Side-chain preferences of a minibinder against PTS glucose transporter subunit IIB

The site on PTS glucose transporter subunit IIB from Vibrionaceae posed a mixed chemical problem. Its strands presented hydrophobic side chains beside arginines and exposed backbone, with a short loop and a helical lysine nearby. A binder had to cover the nonpolar surface while compensating polar groups for the water it displaced.

Target sequence: MLNRLRQFFHFLTKTNPNIEQEVDDVIAALGGLDNILQSGACATRLRMHLNDTGRVDSEALKQLGAFGVVRLDKQNVQVIFGLKANSYSQLIEQKLQQLK

Starting minibinder, 88 residues: SNYAVLVFDRLENILMETNSEEEKIFAMGLTIAVAKLQEEVSPLEMLKIVREDVKIAISQLSESSKKRFEDLLEFINKLIKRAEAEEN

Predicted structure:
């Protein structure tokens, strides 16, 4: 019984308990929620459509685990987060939908 | 004109298409290398360094896995030729 409870607890703690704070920090590094028009992802890249990519803090994104930042133009940026990209994109999109 | 994005797109196709864990590991490692290099060196220099990394990956992959990375290598060689032509 204790091993089943320990396995169940271990399974629950495999979720990232800090994911909401990480997403808030990523949003801040992208210039705030009001700078984000659309959130998306590839397998390894967070793909962001922004009002102004000049508001992006690349050093903050790297401190959050980004391997690199690609500014495509004034409104489009890709952030190479690896496998976390999809989770961040989904949570950012949820926050955008809450504003509608 | 954004050579890093073209390479990222090709590496993502490998990640999405393969069932091989070793291919996923190499494709992810190459993605990280491109992400770091594209901030540090010119696009042409990045492509040349990544080409050598891809050759190393091919040498270490099982035979059944080489084809996707050989196709990637050919694609990178074409990008290098394009980038060299743009410098003239």
């Amino acid at each position: 019984m204790l091993n089943r409870l320990r396995q169940f607890f271990h399974f629950l703690t495999k979720t990232n308990p800090n994911i909401e704070q990480e997403v808030d920090d990523v949003i801040a590094a992208l210039g705030g929620l009001d700078n984000i028009l659309q959130s998306g992802a590839c397998a390894t890249r967070l793909r962001m459509h922004l009002n102004d990519t000049g508001r992006v803090d690349s050093e903050a994104l790297k401190q959050l685990g980004a391997f690199g930042v690609v500014r495509l133009d004034k409104q489009n940026v890709q952030v190479i987060f690896g496998l976390k990209a999809n989770s961040y994109s989904q949570l950012i999109e949820q926050k955008l939908q809450q504003l509608k | 004109s954004n050579y890093a994005v073209l390479v990222f797109d090709r590496l993502e196709n490998i990640l999405m298409e393969t069932n091989s864990e070793e291919e996923k590991i190499f494709a992810m490692g190459l993605t990280i290398a491109v992400a770091k290099l594209q901030e540090e060196v010119s696009p042409l220099e990045m492509l040349k360094i990544v080409r050598e990394d891809v050759k190393i990956a091919i040498s270490q992959l099982s035979e059944s896995s080489k084809k996707r990375f050989e196709d990637l290598l050919e694609f990178i060689n074409k990008l290098i030729k394009r980038a060299e032509a743009e410098e003239n």

All structures were computed rather than measured, so every effect on binding described here is a prediction.

On helix 1 of the starting binder, Phe8 lay against target Arg45 and Ile80, while Asp9 and Glu12 formed salt bridges with that arginine. On helix 2, Met28 met target Thr44 and Leu83, Ile32 and Ala35 covered target Phe67, and Gln38 and Glu39 hydrogen-bonded to the backbone of target Val69. Each round applied swaps to the working design, the best obtained up to that point.

1. With N2Y/E12L, the modelled interface deteriorated sharply. Binder Glu12 had rested on target Cys42 and Ala43, hydrogen-bonded to the Ala43 backbone and paired with Arg45, whereas binder loop residue Asn2 only grazed target Val70 and Leu72. The variant could not be placed reliably. Loss of the carboxylate was a plausible cause, though the swaps were not separated.

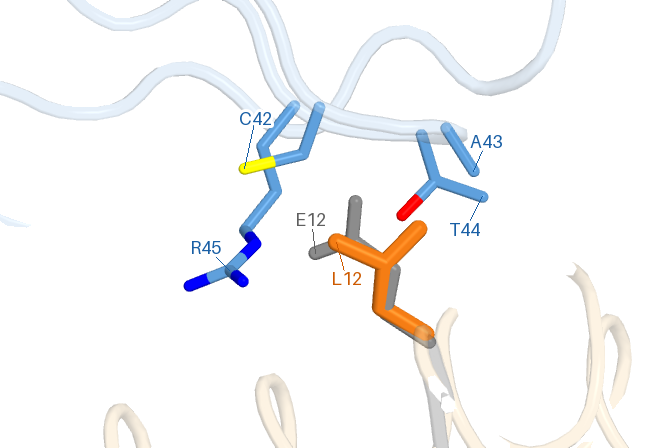
E12L is shown on the earlier pose, with the old side chain gray, the new one orange and target Cys42, Ala43, Thr44 and Arg45 blue. Each close-up shows one of several predicted models, with close polar atoms joined by dashes; only those that persist from model to model count as bonds in the text.

2. The predicted effect of V5L/A35Y was strongly negative. Binder Ala35 had sat against target Phe67 and Ile80, and Val5, on helix 1, had brushed target Arg45, Val70, Leu72 and Gln78. No dependable complex emerged, perhaps because tyrosine could not fit where a methyl group had been, although the leucine may have contributed.

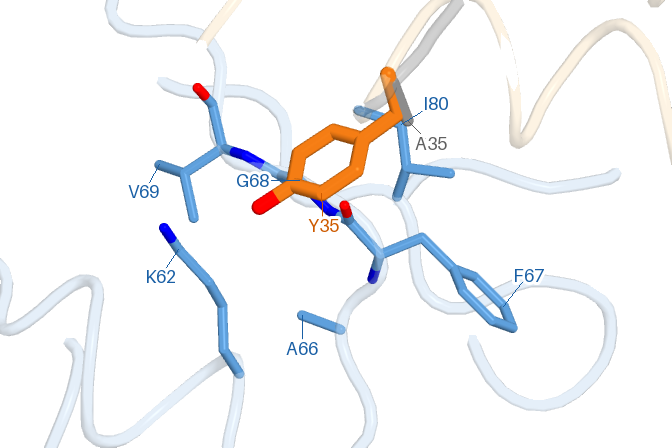
A35Y is shown with target Lys62, Phe67, Gly68, Val69 and Ile80.

3. V5T/F8N caused a large deterioration in the model, leaving the binding mode unresolved. Both swaps made helix 1 more polar, and the second removed the ring that had covered target Arg45 and Ile80. This face of the helix probably needed nonpolar surface.

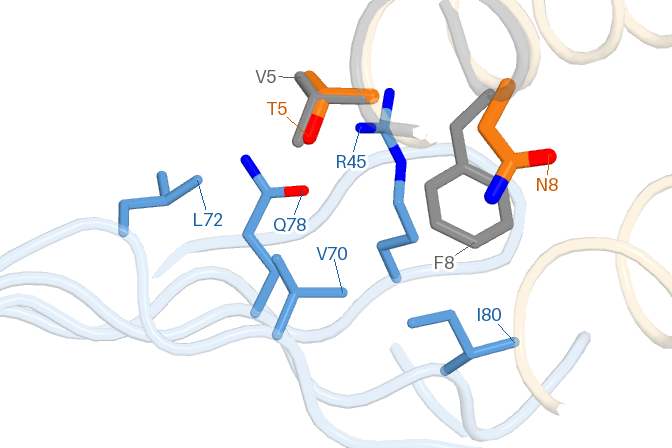
V5T/F8N appears beside target Arg45, Val70, Leu72, Gln78 and Ile80.

4. I32Y alone had a strongly negative predicted effect. Binder Ile32 had leaned on target Phe67, but the tyrosine variant had no trustworthy placement. A rigid ring with a polar tip may have suited this hydrophobic contact less well than a branched aliphatic chain.

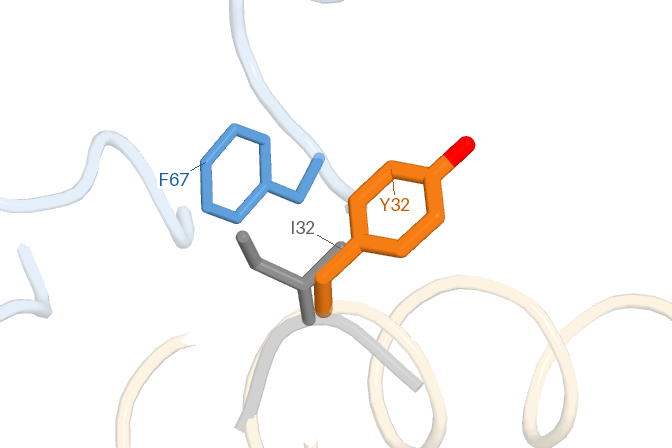
I32Y is drawn next to target Phe67.

5. The modelled interface deteriorated with N2Q/I32F. Binder Gln2 made no persistent contact, while Phe32 kept target Phe67 and also reached the target's Phe8, Leu12, Ile80 and Gly82. Wider contact thus did not ensure a better design, and the contacts did not reveal which swap was responsible.

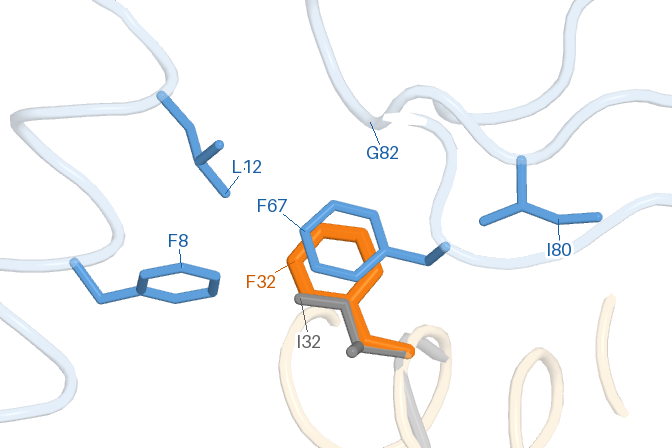
I32F is shown among target Phe8, Leu12, Phe67, Ile80 and Gly82.

6. T31V improved the modelled interface and entered the working design. On helix 2, Thr31 had only skimmed target Thr44 and Ile80; valine settled against Thr44, and binder Glu39 gained contact with target Gly68. Exchanging a hydroxyl for a methyl preserved the branched shape and probably made the side chain easier to bury.

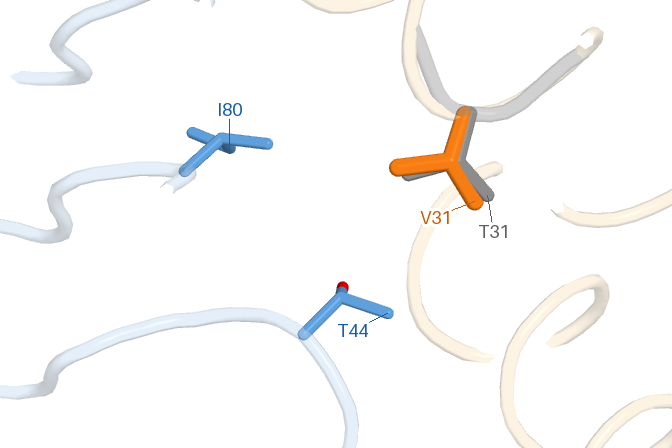
T31V appears with target Thr44 and Ile80.

7. For F8I/I32A, the predicted effect was negative. Binder Ile8 still touched target Arg45 but did not reach Ile80, while binder Ala32 met target Phe67 and Phe8. Binder Glu39 also lost target Gly68. Both side chains had become smaller, so either could have loosened the packing.

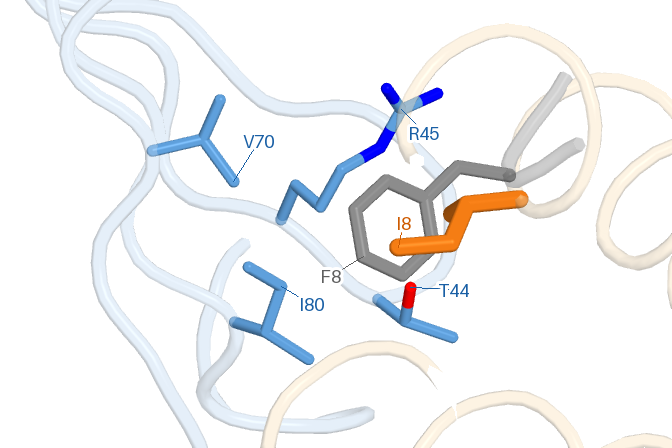
F8I is drawn with target Thr44, Arg45, Val70 and Ile80.

8. F8L/E12D had a positive predicted effect, and both swaps were kept. Binder Leu8 preserved the contacts with target Arg45 and Ile80. Binder Asp12 retained packing with target Ala43, a hydrogen bond to Thr44 and the Arg45 salt bridge, but gave up the glutamate's packing against Cys42 and Thr44 and its backbone bond, by then made to Thr44. Binder Met28 and Glu39 lost target Thr44 and Gly68, respectively. The contacts did not explain the gain, although a shorter acid may cost less conformational freedom to hold in place.

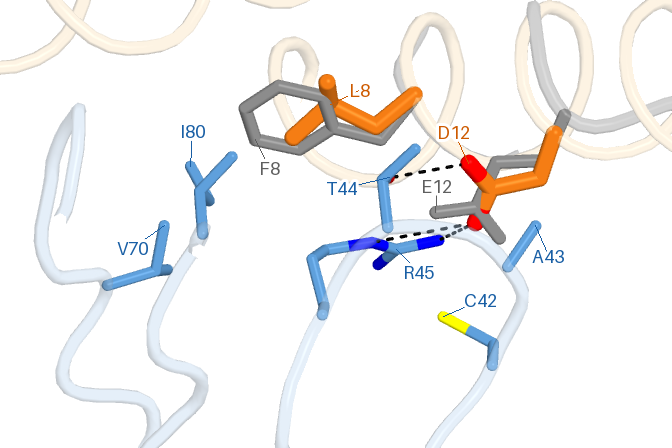
F8L/E12D is shown with target Cys42, Ala43, Thr44, Arg45 and Ile80.

9. With D53K/S65H the modelled interface improved, and the pair was carried forward. Neither binder position, 53 in helix 3 or 65 in a loop, had lasting target contact before or after, although binder Asn2 now rested on target Leu72. Any benefit was presumably indirect, perhaps through surface charge or the binder's own fold.

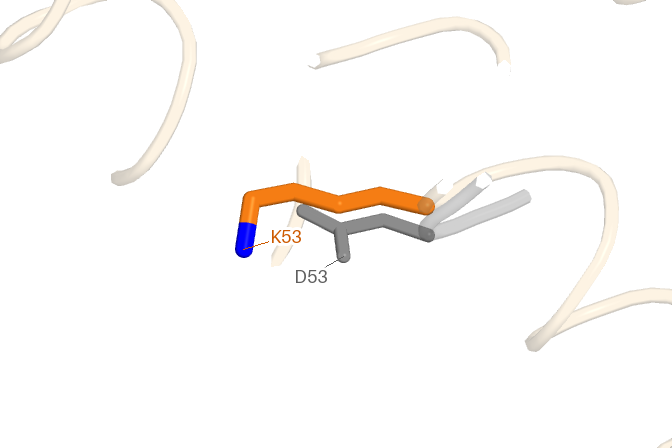
D53K is shown with no target residue near enough to draw.

10. D9Y made the modelled interface deteriorate. In the working design, Asp9 on helix 1 formed salt bridges with target Arg45 and Arg47, whereas tyrosine only glanced off Arg45. The neutral ring apparently could not replace a negative charge facing these arginines.

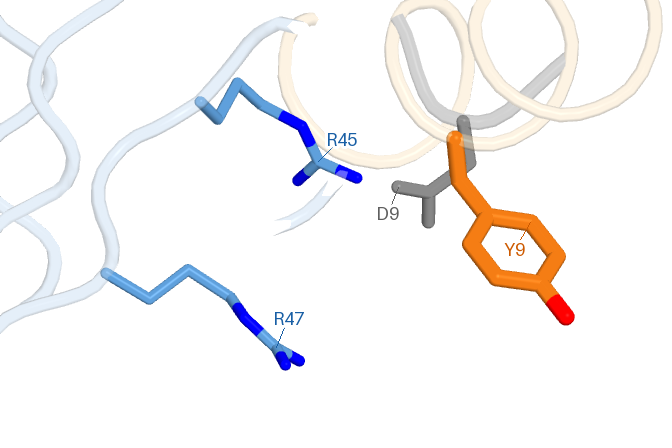
D9Y appears beside target Arg45 and Arg47.

11. L15M/A35T was strongly negative in its predicted effect. Met15, on helix 1, engaged target Thr44 more closely than leucine had, binder Thr35 added target Gly68 to Phe67 and Ile80, and binder Met28 reached target Phe67. However, binder Leu8 lost target Ile80, and binder Asn2 lost target Leu72. The branched threonine may have shifted the binder's seating, though methionine could not be excluded as a cause.

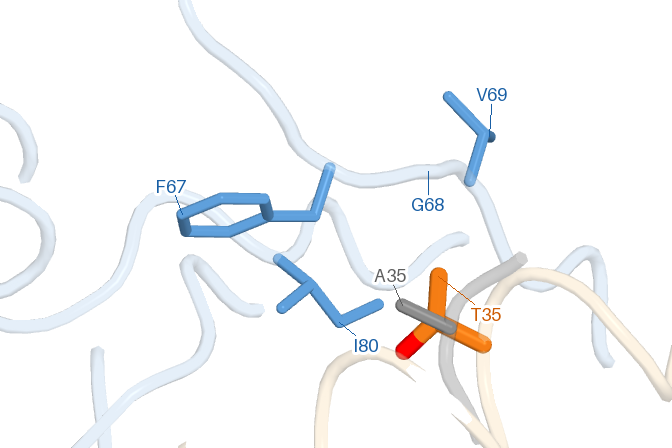
A35T is drawn with target Phe67, Gly68, Val69 and Ile80.

12. The modelled interface deteriorated greatly with L8W/A35S. Binder Trp8 added target Val70 to its partners, but Ser35 held only target Phe67, losing Ile80. Binder Gln38 and Glu39 both lost their bonds to the target Val69 backbone, and binder Asn2 left target Leu72. The bulky indole, the polar serine or both may have displaced helix 2 from the strand.

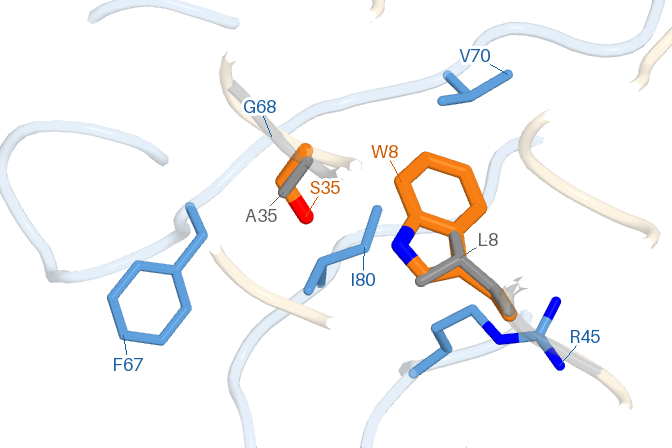
L8W/A35S is shown with target Arg45, Phe67, Gly68, Val70 and Ile80.

13. V5Y/I56M produced a large negative predicted effect. Binder Tyr5 lay against target Leu72 in place of valine's several light contacts, while position 56, in helix 3, stayed out of the interface. These contacts offered no clear explanation.

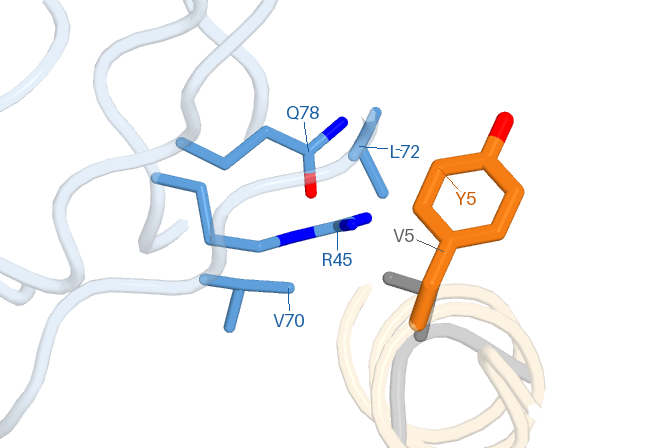
V5Y appears among target Arg45, Val70, Leu72 and Gln78.

14. After I32W/Q38M, the modelled interface deteriorated. Binder Trp32 stayed on target Phe67, and Met38 exchanged glutamine's bond to the target Val69 backbone for packing against Gly68, Val70 and Ile80. Binder Met28 and Val31 gained hydrophobic contacts, but binder Asn2 and Ala35 lost target Leu72 and Ile80, respectively, and binder Glu39 lost its backbone bond. The added packing seemingly failed to repay these losses.

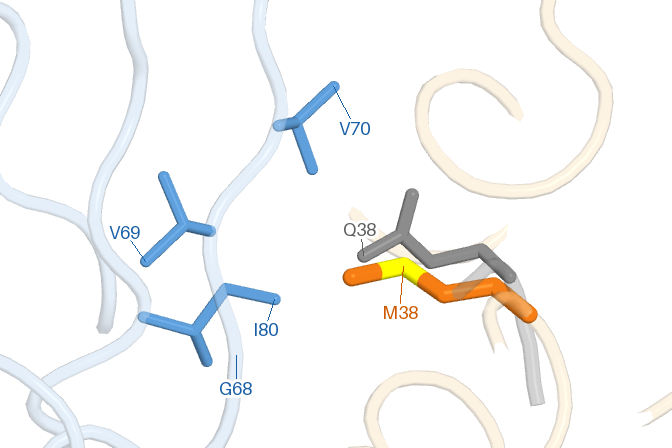
Q38M is drawn beside target Gly68, Val69, Val70 and Ile80.

15. The prediction for V5K/E39Y was strongly negative. Binder Tyr39 kept the bond to the target Val69 backbone and touched Gly68, but forfeited the salt bridge with target Lys62. Binder Lys5 met target Leu72, which binder Asn2 released. Both swaps shifted the binder's charge in the positive direction, probably a poor match for this basic site.

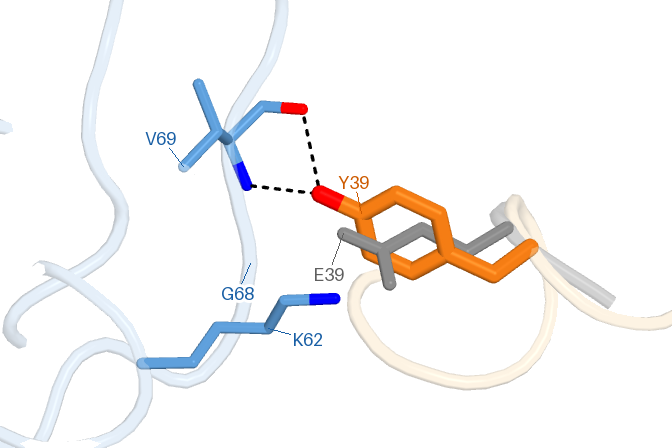
E39Y is shown with target Lys62, Gly68 and Val69.

16. V5Y/A85E led to a steep deterioration of the modelled interface. Binder Tyr5 again met target Leu72, this time as binder Asn2 lost it, and position 85, in helix 4, made no stable contact. Together with round 13, this cast suspicion on the tyrosine, although it was never tested alone.

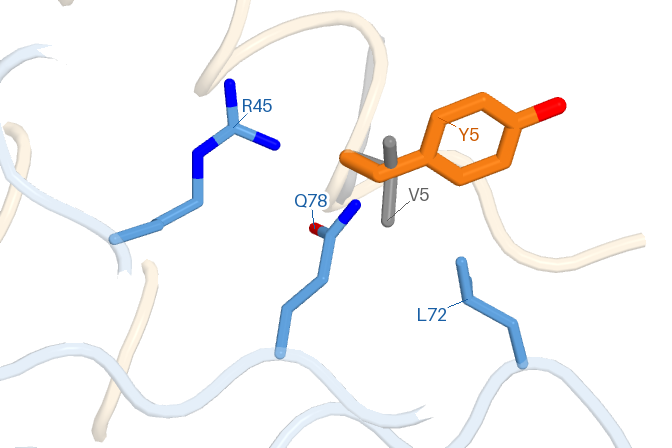
V5Y is drawn with target Arg45, Leu72 and Gln78.

17. D12A/E39L had a strongly negative predicted effect, and no reliable complex was obtained. The swaps removed the binder acids that had paired with target Arg45 and Lys62 and hydrogen-bonded to target Thr44 and Val69. Neither nonpolar replacement could supply those interactions, which probably explained the result.

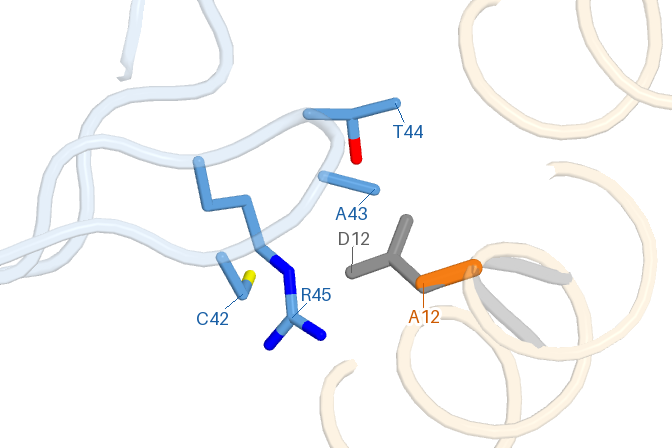
D12A appears with target Cys42, Ala43, Thr44 and Arg45.

18. With D12I alone, the modelled interface deteriorated severely, and the binder's placement became uncertain. Isoleucine could offer neither aspartate's hydrogen bond to target Thr44 nor its salt bridge with Arg45. This single swap supported the inference from rounds 1 and 17 that binder position 12 needed an acid.

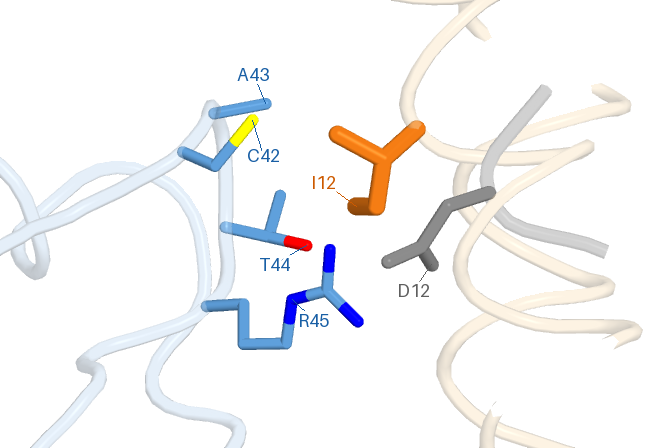
D12I is shown beside target Cys42, Ala43, Thr44 and Arg45.

The best design overall came from round 9 and carried F8L/E12D/T31V/D53K/S65H. Its interface was modelled with confidence and was predicted to be much better than that of the starting design.

Final sequence: SNYAVLVLDRLDNILMETNSEEEKIFAMGLVIAVAKLQEEVSPLEMLKIVREKVKIAISQLSESHKKRFEDLLEFINKLIKRAEAEEN

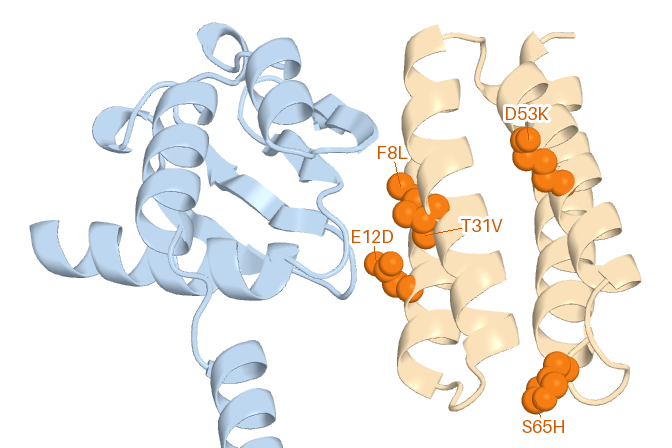
The whole final complex is shown with the target pale blue, the binder pale orange and the side chains that differ from the start as orange spheres.

Taken together, the predictions favored a compact nonpolar patch flanked by acids. On helix 1, binder Asp9 paired with target Arg45 and Arg47, and Asp12 engaged target Thr44 and Arg45; single swaps supported an acid at both positions. On helix 2, binder Glu39 paired with target Lys62 and joined Gln38 in bonding to the target Val69 backbone, although the evidence for these two came from paired swaps.

For the nonpolar patch, the models favored modest aliphatic side chains on the binder: Leu8 against target Arg45 and Ile80, Val31 against target Thr44, Ile32 against target Phe67, and the small Ala35 against target Phe67 and Ile80. Binder Asn2 and Met16 added contacts with target Leu72 and Ala43, respectively. The predictions disfavored removing the interface acids or placing aromatic rings at binder position 32 and, less certainly, enlarging positions 5 and 35. Extra packing brought no net predicted gain in variants that sacrificed a salt bridge or the bonds to the target strand.